Scientist: How does a small helical binder grip a surface that mixes exposed aromatic rings and methionines with charged side chains? The target is a helix-turn-helix domain protein from Roseobacteraceae.

Target: MTMALPFLSVTDCARHFSFSERTVYEMIKSGELRAEKFGSYLIAWPDAWACEQGPVPRPELYMRYMSDLLSRQALARRSGRSLRTVDRWLDSGLPTRNVRASVRVNPVDAAEWLRGKYGTSIRLNRLLACGTAPPVPQNA

Starting minibinder: EPPDLSKMSIQELIIYVGRAGSASPDFPENLHRLVARVREKVKTPEGREEVKRELIELGERLQREAAQ

Predicted complex (target, then binder):
Amino acid sequence: MTMALPFLSVTDCARHFSFSERTVYEMIKSGELRAEKFGSYLIAWPDAWACEQGPVPRPELYMRYMSDLLSRQALARRSGRSLRTVDRWLDSGLPTRNVRASVRVNPVDAAEWLRGKYGTSIRLNRLLACGTAPPVPQNA
Amino acid sequence: EPPDLSKMSIQELIIYVGRAGSASPDFPENLHRLVARVREKVKTPEGREEVKRELIELGERLQREAAQ
């Protein structure tokens, strides 16, 4: 379901954090992630952002931070680079929005940082210009 | 004439916000308005049941529209 709702289902939240649904349920049960149960769970965006290690976005940045976060593996795939290159970017200060202990990267933040670092020599259109990325199995 | 968002039900407000899209300049304010309204309603059992009913109805409506 890809409707532009102000709330996330568990499925939506799992996709956004690049986690399994099981992990999202664990976060809810532990109190780490606030959710309201109406038959199924409903998660407000500010509560999802509160789980991310980074500033809660200002209102003008909401759409940017509603983008699904990328794991290291997803960033490598989307940028067309190796995991070693992604790890080098992380060591060089690539911005993150980690959730729990997992490295997570906002794709717009990444594109901005990479363009600033490498200019036009790096292709970023798979991070930004593709509104629809191909479905990618998580850790499969 | 712009609609009076304060008079919309939660279901109507969700549809309005979704139709306008997350790129709309008003999206951040309307997201806050909707979240605040849900949070206020769930403070009572009656409000919680109202929200539940509206979300169920909305979900059924969206499924019918997607099946067309």
């Amino acid at each position: 379901m890809t409707m532009a709702l102000p709330f996330l289902s568990v499925t939506d939240c799992a996709r956004h954090f690049s986690f399994s649904e099981r992990t999202v349920y664990e976060m809810i049960k532990s109190g780490e992630l606030r959710a309201e149960k109406f038959g199924s769970y409903l998660i407000a965006w500010p509560d999802a952002w509160a789980c991310e290690q980074g500033p809660v976005p200002r209102p003008e940045l909401y759409m940017r931070y509603m983008s699904d976060l990328l794991s290291r593996q997803a960033l490598a795939r989307r940028s067309g680079r190796s995991l070693r290159t992604v790890d080098r970017w992380l060591d060089s200060g690539l911005p993150t929005r980690n959730v729990r202990a997992s490295v997570r990267v906002n794709p717009v933040d990444a594109a901005e940082w990479l363009r600033g670092k490498y200019g036009t020599s790096i292709r970023l259109n798979r991070l930004l210009a593709c509104g629809t990325a191909p479905p990618v199995p998580q850790n499969a | 004439e712009p609609p009076d968002l304060s008079k919309m039900s939660i279901q109507e407000l969700i549809i309005y916000v979704g139709r306008a899209g997350s790129a709309s300049p008003d999206f951040p304010e309307n997201l806050h308005r909707l979240v605040a309204r849900v949070r206020e309603k769930v403070k009572t059992p009656e409000g919680r049941e109202e929200v539940k009913r509206e979300l169920i109805e909305l979900g059924e409506r969206l499924q019918r529209e997607a099946a067309q």

Colleague: It has to cover the greasy parts without stranding a charge. Its second helix lies across the target's Pro6, Phe7 and Tyr62, and its third meets the target's Phe38. None of these binders has been made or tested; structures and binding effects alike are predictions.

Scientist: What is your best estimate for p.Val35Ile in the binder's second helix?

Colleague: It weakens binding, by this estimate. Val35 rests against the target's Phe7 and Ala44, and the mutant has no reliable pose. Perhaps there is no room for another carbon, so the starting design remains the incumbent.

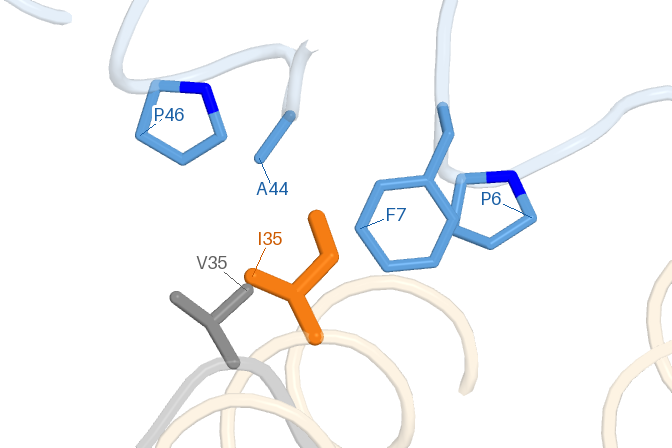
Edit p.Val35Ile near target Pro6, Phe7, Ala44 and Pro46, with the old side chain gray, the new one orange and target residues blue. Each close-up shows one of several predicted models, with close polar atoms joined by dashes; the text goes by what most predictions agree on, which may be fewer bonds.

Scientist: Do p.Ser22Thr and p.Val38Ile together damage the interface?

Colleague: Yes, binding likely suffers. The binder's loop residue Ser22 grazes target Ala4, Met63 and Met66, while Val38 in the second helix contacts target Phe7. Both edits add bulk, but the mutant cannot be placed with confidence, and I can't separate their effects.

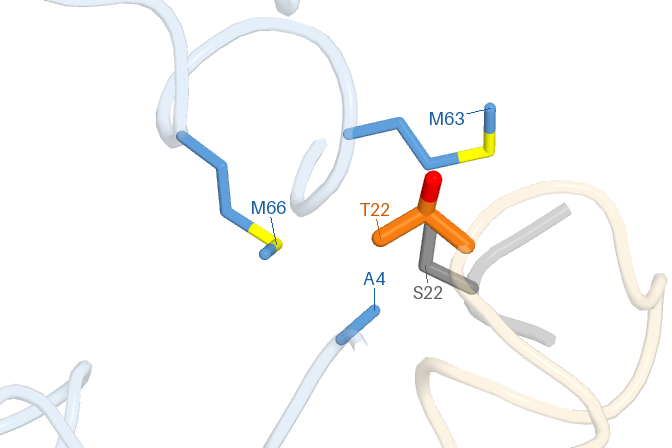
Edit p.Ser22Thr near target Ala4, Met63 and Met66.

Scientist: Is the p.Ala23Leu mutant a stronger or weaker binder than the incumbent?

Colleague: A weaker one, as modelled. Ala23, in the same loop, touches the target's Met63. Leucine usually suits methionine chemically, so size may be the trouble, though the pose is too uncertain to show it.

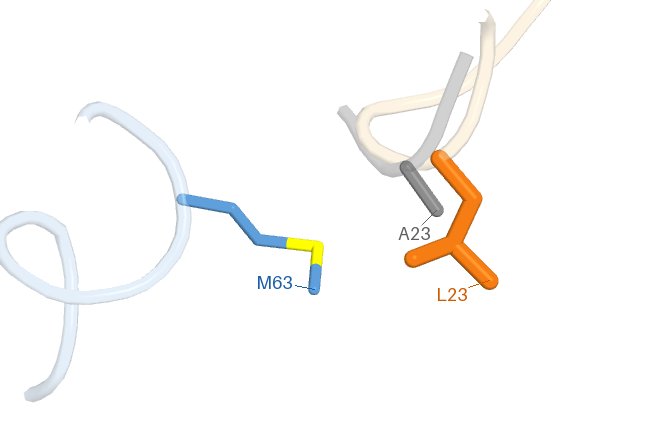
Edit p.Ala23Leu beside target Met63, with the mutant laid onto the earlier pose.

Scientist: Is p.His32Met with p.Val51Leu predicted to strengthen or weaken binding?

Colleague: Predicted to weaken it. His32 in the second helix lies against the target's Tyr62 and hydrogen-bonds to it, which methionine is poorly equipped to do. Val51 in the third helix meets target Phe38. No dependable pose emerges, and either edit could be responsible.

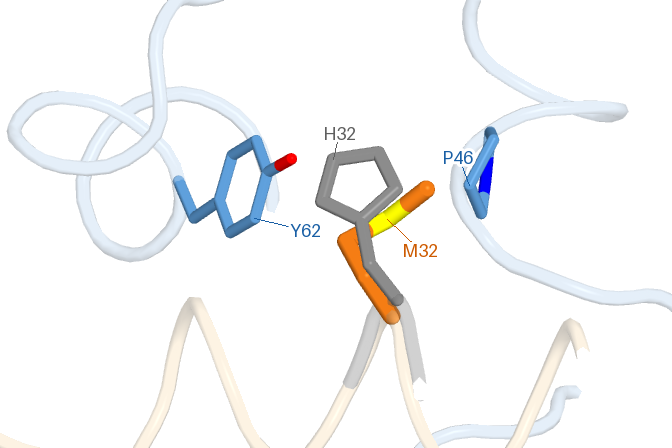
Edit p.His32Met near target Pro46 and Tyr62.

Scientist: How do you estimate p.Glu12Asp with p.Gly18Ala, both in the first helix?

Colleague: They strengthen binding, by this estimate, and this mutant becomes the incumbent. Position 12 makes no lasting target contact with either side chain. Gly18 only brushes target Ala4, whereas Ala18 nestles against target Met3 and Leu5 and forms a backbone-to-backbone hydrogen bond with Ala4. The binder's Phe27 also gains target Tyr62. Alanine adds a methyl and favors helices, making it the plausible cause, but the edits aren't tried separately.

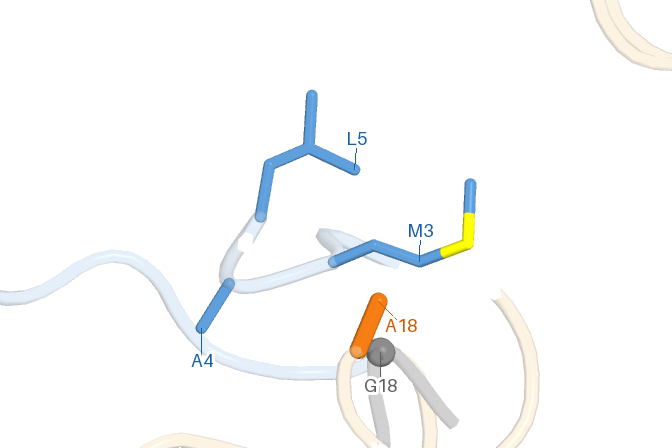
Edit p.Gly18Ala near target Met3, Ala4 and Leu5, with the old binder laid onto the new pose.

Scientist: Does p.Ala18Ile harm that interface?

Colleague: Yes, binding likely suffers badly. Isoleucine keeps target Met3 but loses Leu5 and the backbone bond to Ala4. Elsewhere, binder Ser22 leaves target Met66, and binder His32 loses its hydrogen bond to Tyr62. I infer that a methyl fits here, while a bulky branched group holds the backbones apart.

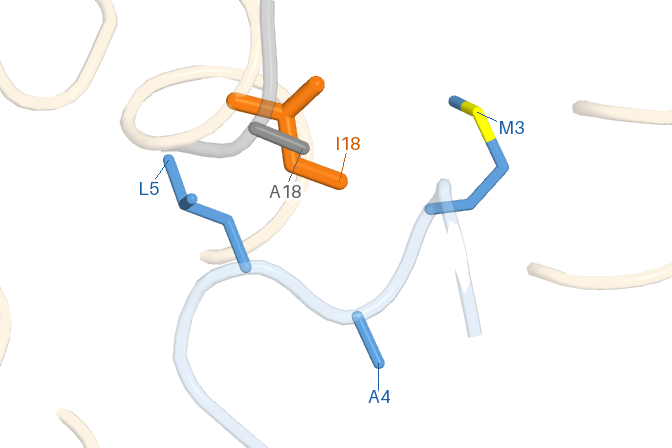
Edit p.Ala18Ile near target Met3, Ala4 and Leu5.

Scientist: Which describes p.Val42Ala in the second helix, stronger or weaker?

Colleague: A stronger binder, by prediction, and it is carried forward. Both valine and alanine touch the target's Phe38. Binder Lys52 gains contact with target Gly39, while binder Arg48 loses its salt bridge to target Glu36. The smaller side chain may let the helices settle differently around the ring, but the contacts don't clearly explain the gain.

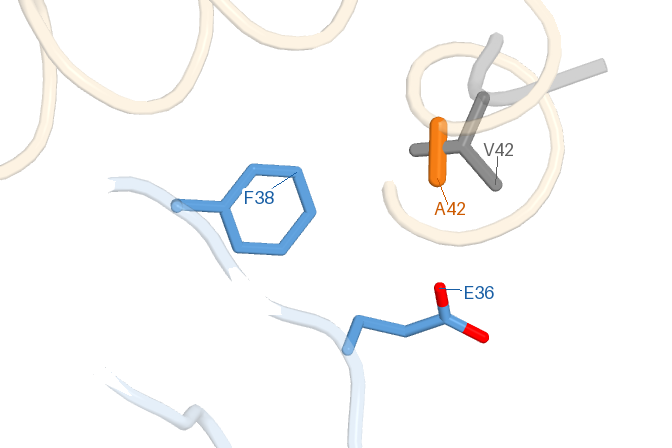
Edit p.Val42Ala near target Glu36 and Phe38.

Scientist: Which way is p.Leu34Gln predicted to move binding?

Colleague: Toward much weaker binding. Leu34 in the second helix covers the target's Pro6 and Phe7, and the mutant has no trustworthy pose. An amide probably pays to shed water there and finds little to bond with on those nonpolar rings.

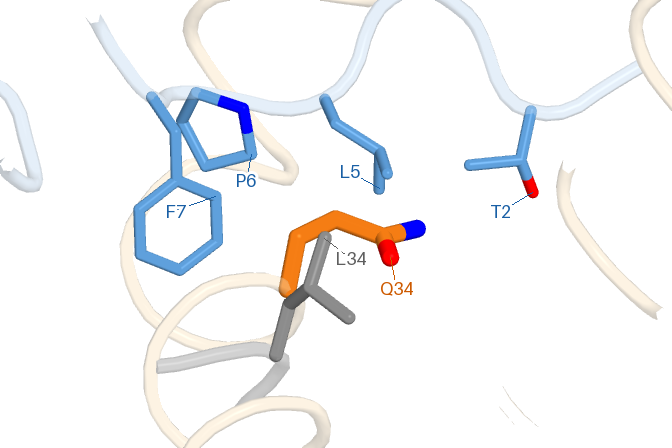
Edit p.Leu34Gln near target Leu5, Pro6 and Phe7.

Scientist: What is your estimate for p.Val51Ile with p.Lys52Val in the third helix?

Colleague: They weaken binding greatly, by this estimate. Both positions still touch target Phe38, but Val52 lacks lysine's contact with target Gly39. Binder Arg48 gains a hydrogen bond to the backbone of target Lys37, evidently without making up the loss. Shorter reach or branching that strains the helix might matter; neither edit is isolated.

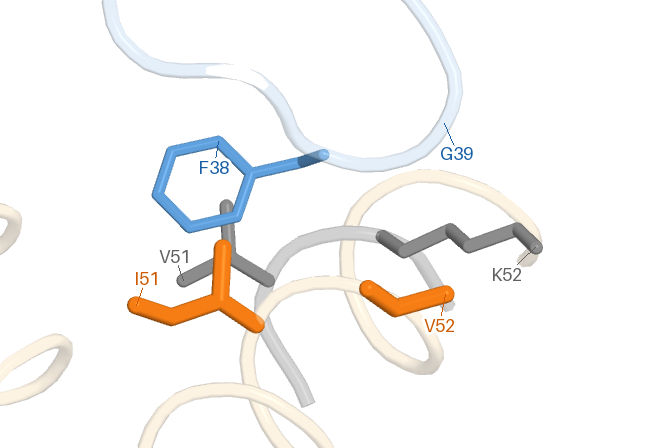
Edits p.Val51Ile and p.Lys52Val near target Phe38 and Gly39.

Scientist: Would p.Pro28Glu damage the interface?

Colleague: Yes, it likely does severe damage. Pro28, early in the second helix, sits against the target's Pro59 and Tyr62. With glutamate, the pose becomes uncertain. A flexible, charged side chain is presumably a poor substitute for a rigid ring lying against other rings.

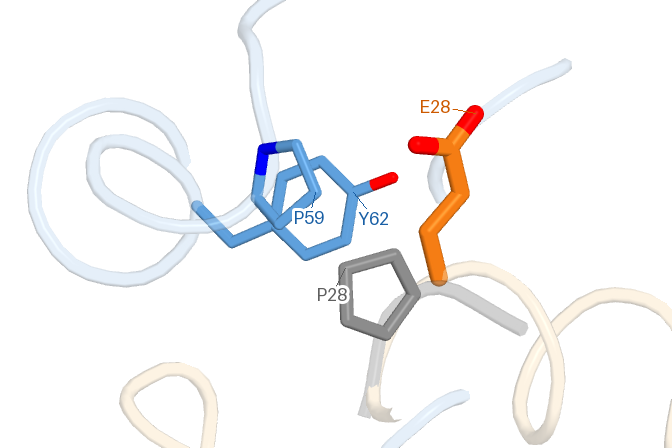
Edit p.Pro28Glu near target Pro59 and Tyr62.

Scientist: Do p.Arg48Met and p.Leu58Ile, both in the third helix, give a stronger or weaker binder?

Colleague: A far weaker one in the prediction, with no convincing placement. Arg48 lies against target Phe38, near Glu36, and methionine removes a positive charge that could suit both. Leu58 has no steady hold on the target, but its replacement could disturb the binder's own fold, so the cause stays open.

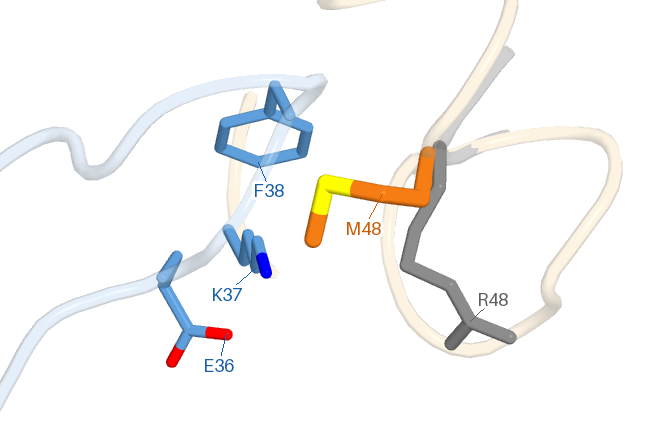
Edit p.Arg48Met near target Glu36, Lys37 and Phe38, with the mutant laid onto the earlier pose.

Scientist: Is p.Leu55Phe, in that same helix, predicted to strengthen or weaken binding?

Colleague: Predicted to weaken it. Leu55 contacts the target's Phe38 and Leu42. Phenylalanine keeps Leu42 but trades Phe38 for target Phe7, and the binder's Ile14 loses Phe7. The larger ring seems to displace an existing contact while abandoning one of its own.

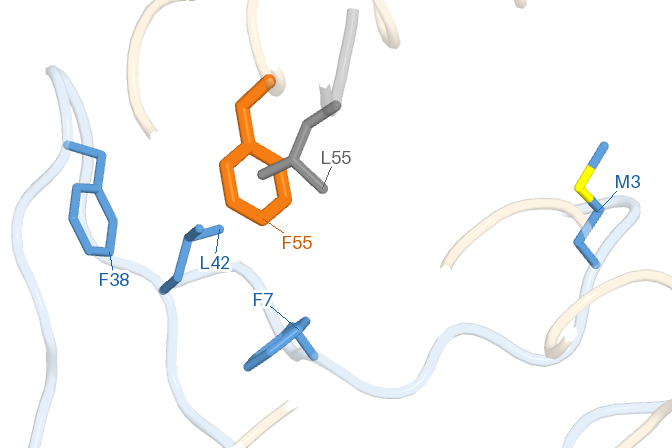
Edit p.Leu55Phe near target Phe7, Phe38 and Leu42.

Scientist: Can you estimate the effect of p.Arg39His with p.Ala42Tyr?

Colleague: They weaken binding sharply, by this estimate, and leave the pose unresolved. Arg39 in the second helix forms a salt bridge with target Asp47 and lies against target Arg34 despite their like charges. Histidine is shorter and mostly neutral, so it may forfeit the bridge. Tyrosine may crowd target Phe38, where alanine fares better than valine. Either could explain the drop.

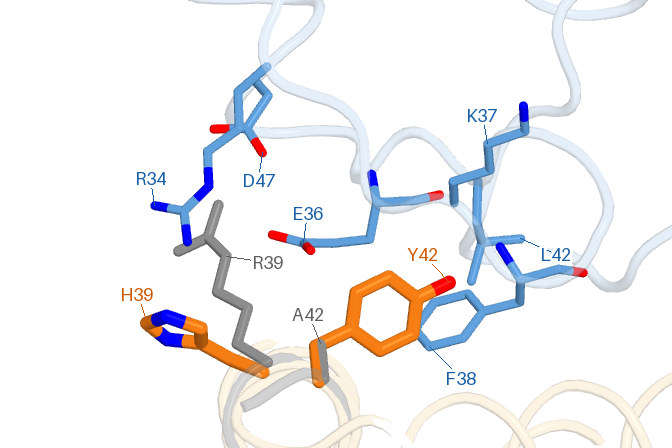
Edits p.Arg39His and p.Ala42Tyr near target Arg34, Phe38 and Asp47, with the mutant laid onto the earlier pose.

Scientist: Does p.Ile14Gln in the first helix hurt the interface?

Colleague: Yes, binding likely suffers. Ile14 touches the target's Pro6 and Phe7, and glutamine keeps only Phe7. As with binder position 34, this patch appears to prefer hydrocarbon to an amide.

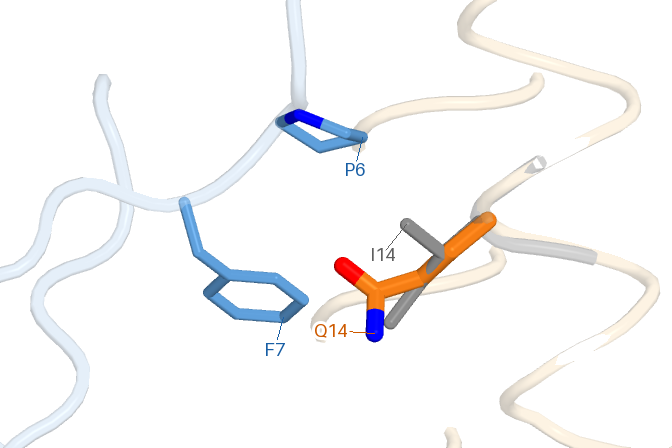
Edit p.Ile14Gln near target Pro6 and Phe7, with the old binder laid onto the new pose.

Scientist: Is the p.Ser22Pro mutant stronger or weaker than the incumbent?

Colleague: Stronger, as computed, so it takes over. In the incumbent, Ser22 contacts just target Met63, whereas proline reaches Ala4, Met63 and Met66. Binder Val17 also picks up target Pro6, and Ala18 firms up its contact with target Leu5. Proline may stiffen the loop while offering a nonpolar face, something the threonine tried earlier would do less well.

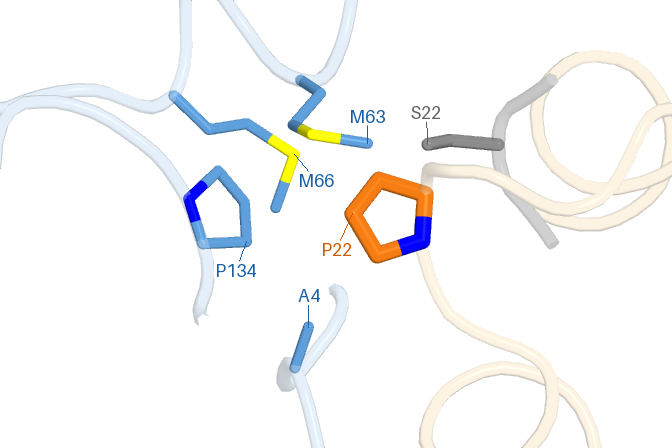
Edit p.Ser22Pro near target Ala4, Met63 and Met66.

Scientist: What is predicted for p.Tyr16Glu with p.Glu29Ala?

Colleague: Weaker binding. These positions, in the first and second helices, make no persistent target contact before or after. Binder Arg48 even regains its salt bridge with target Glu36, so the contacts don't account for the result.

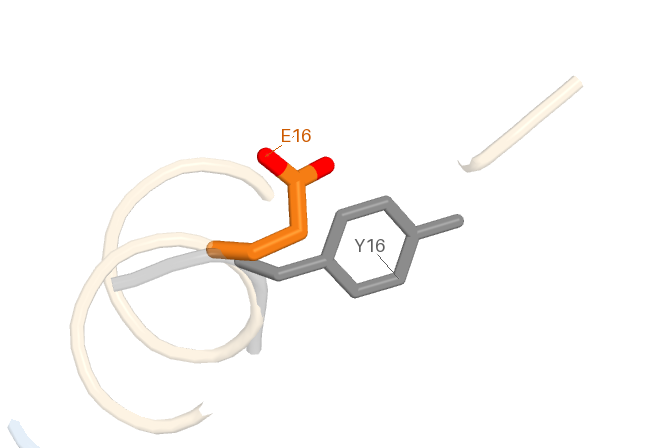
Edit p.Tyr16Glu, with no target residue close enough to be drawn.

Scientist: And your estimate for p.Glu1Pro?

Colleague: It preserves binding, by this estimate. Neither residue at the binder's N-terminal tip holds on to the target, and the incumbent stays.

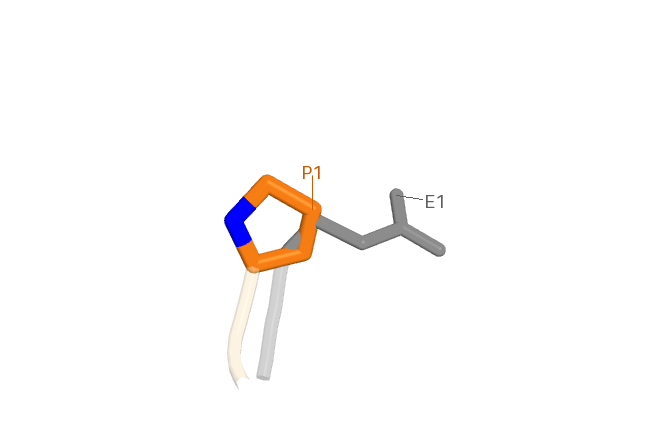
Edit p.Glu1Pro, with no target residue near enough to appear.

Scientist: Which design is best overall?

Colleague: The one carrying p.Glu12Asp, p.Gly18Ala, p.Ser22Pro and p.Val42Ala. It is predicted to bind far better than the starting design, with a confidently modelled interface.

Final minibinder: EPPDLSKMSIQDLIIYVARAGPASPDFPENLHRLVARVREKAKTPEGREEVKRELIELGERLQREAAQ

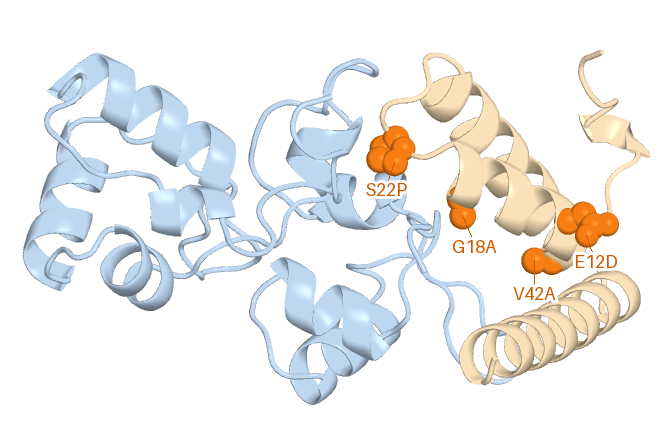
The final complex, with the target pale blue, the binder pale orange and side chains that differ from the start as orange spheres.

Scientist: So what does this target want from a binder?

Colleague: The predictions favor closely fitted nonpolar side chains. The binder's Ile14, Val17, Leu31, Leu34, Val35 and Val38 cover the target's Pro6 and Phe7 patch. Binder Ala18 is small enough to allow a backbone bond with target Ala4. Rigid prolines suit binder position 22, against the target's Met63 and Met66, and position 28, against its Pro59 and Tyr62.

Around target Phe38, they favor a small Ala42 and a leucine at binder position 55, alongside Arg48, Val51 and Lys52. The best design also keeps binder His32 bonded to target Tyr62 and binder Arg39 paired with target Asp47, though those two, like Arg48, Val51 and Lys52, change only in paired edits.

They disfavor polar replacements at binder positions 14, 28 and 34, and side chains bulkier than the best design's at 18, 23, 35 and 55.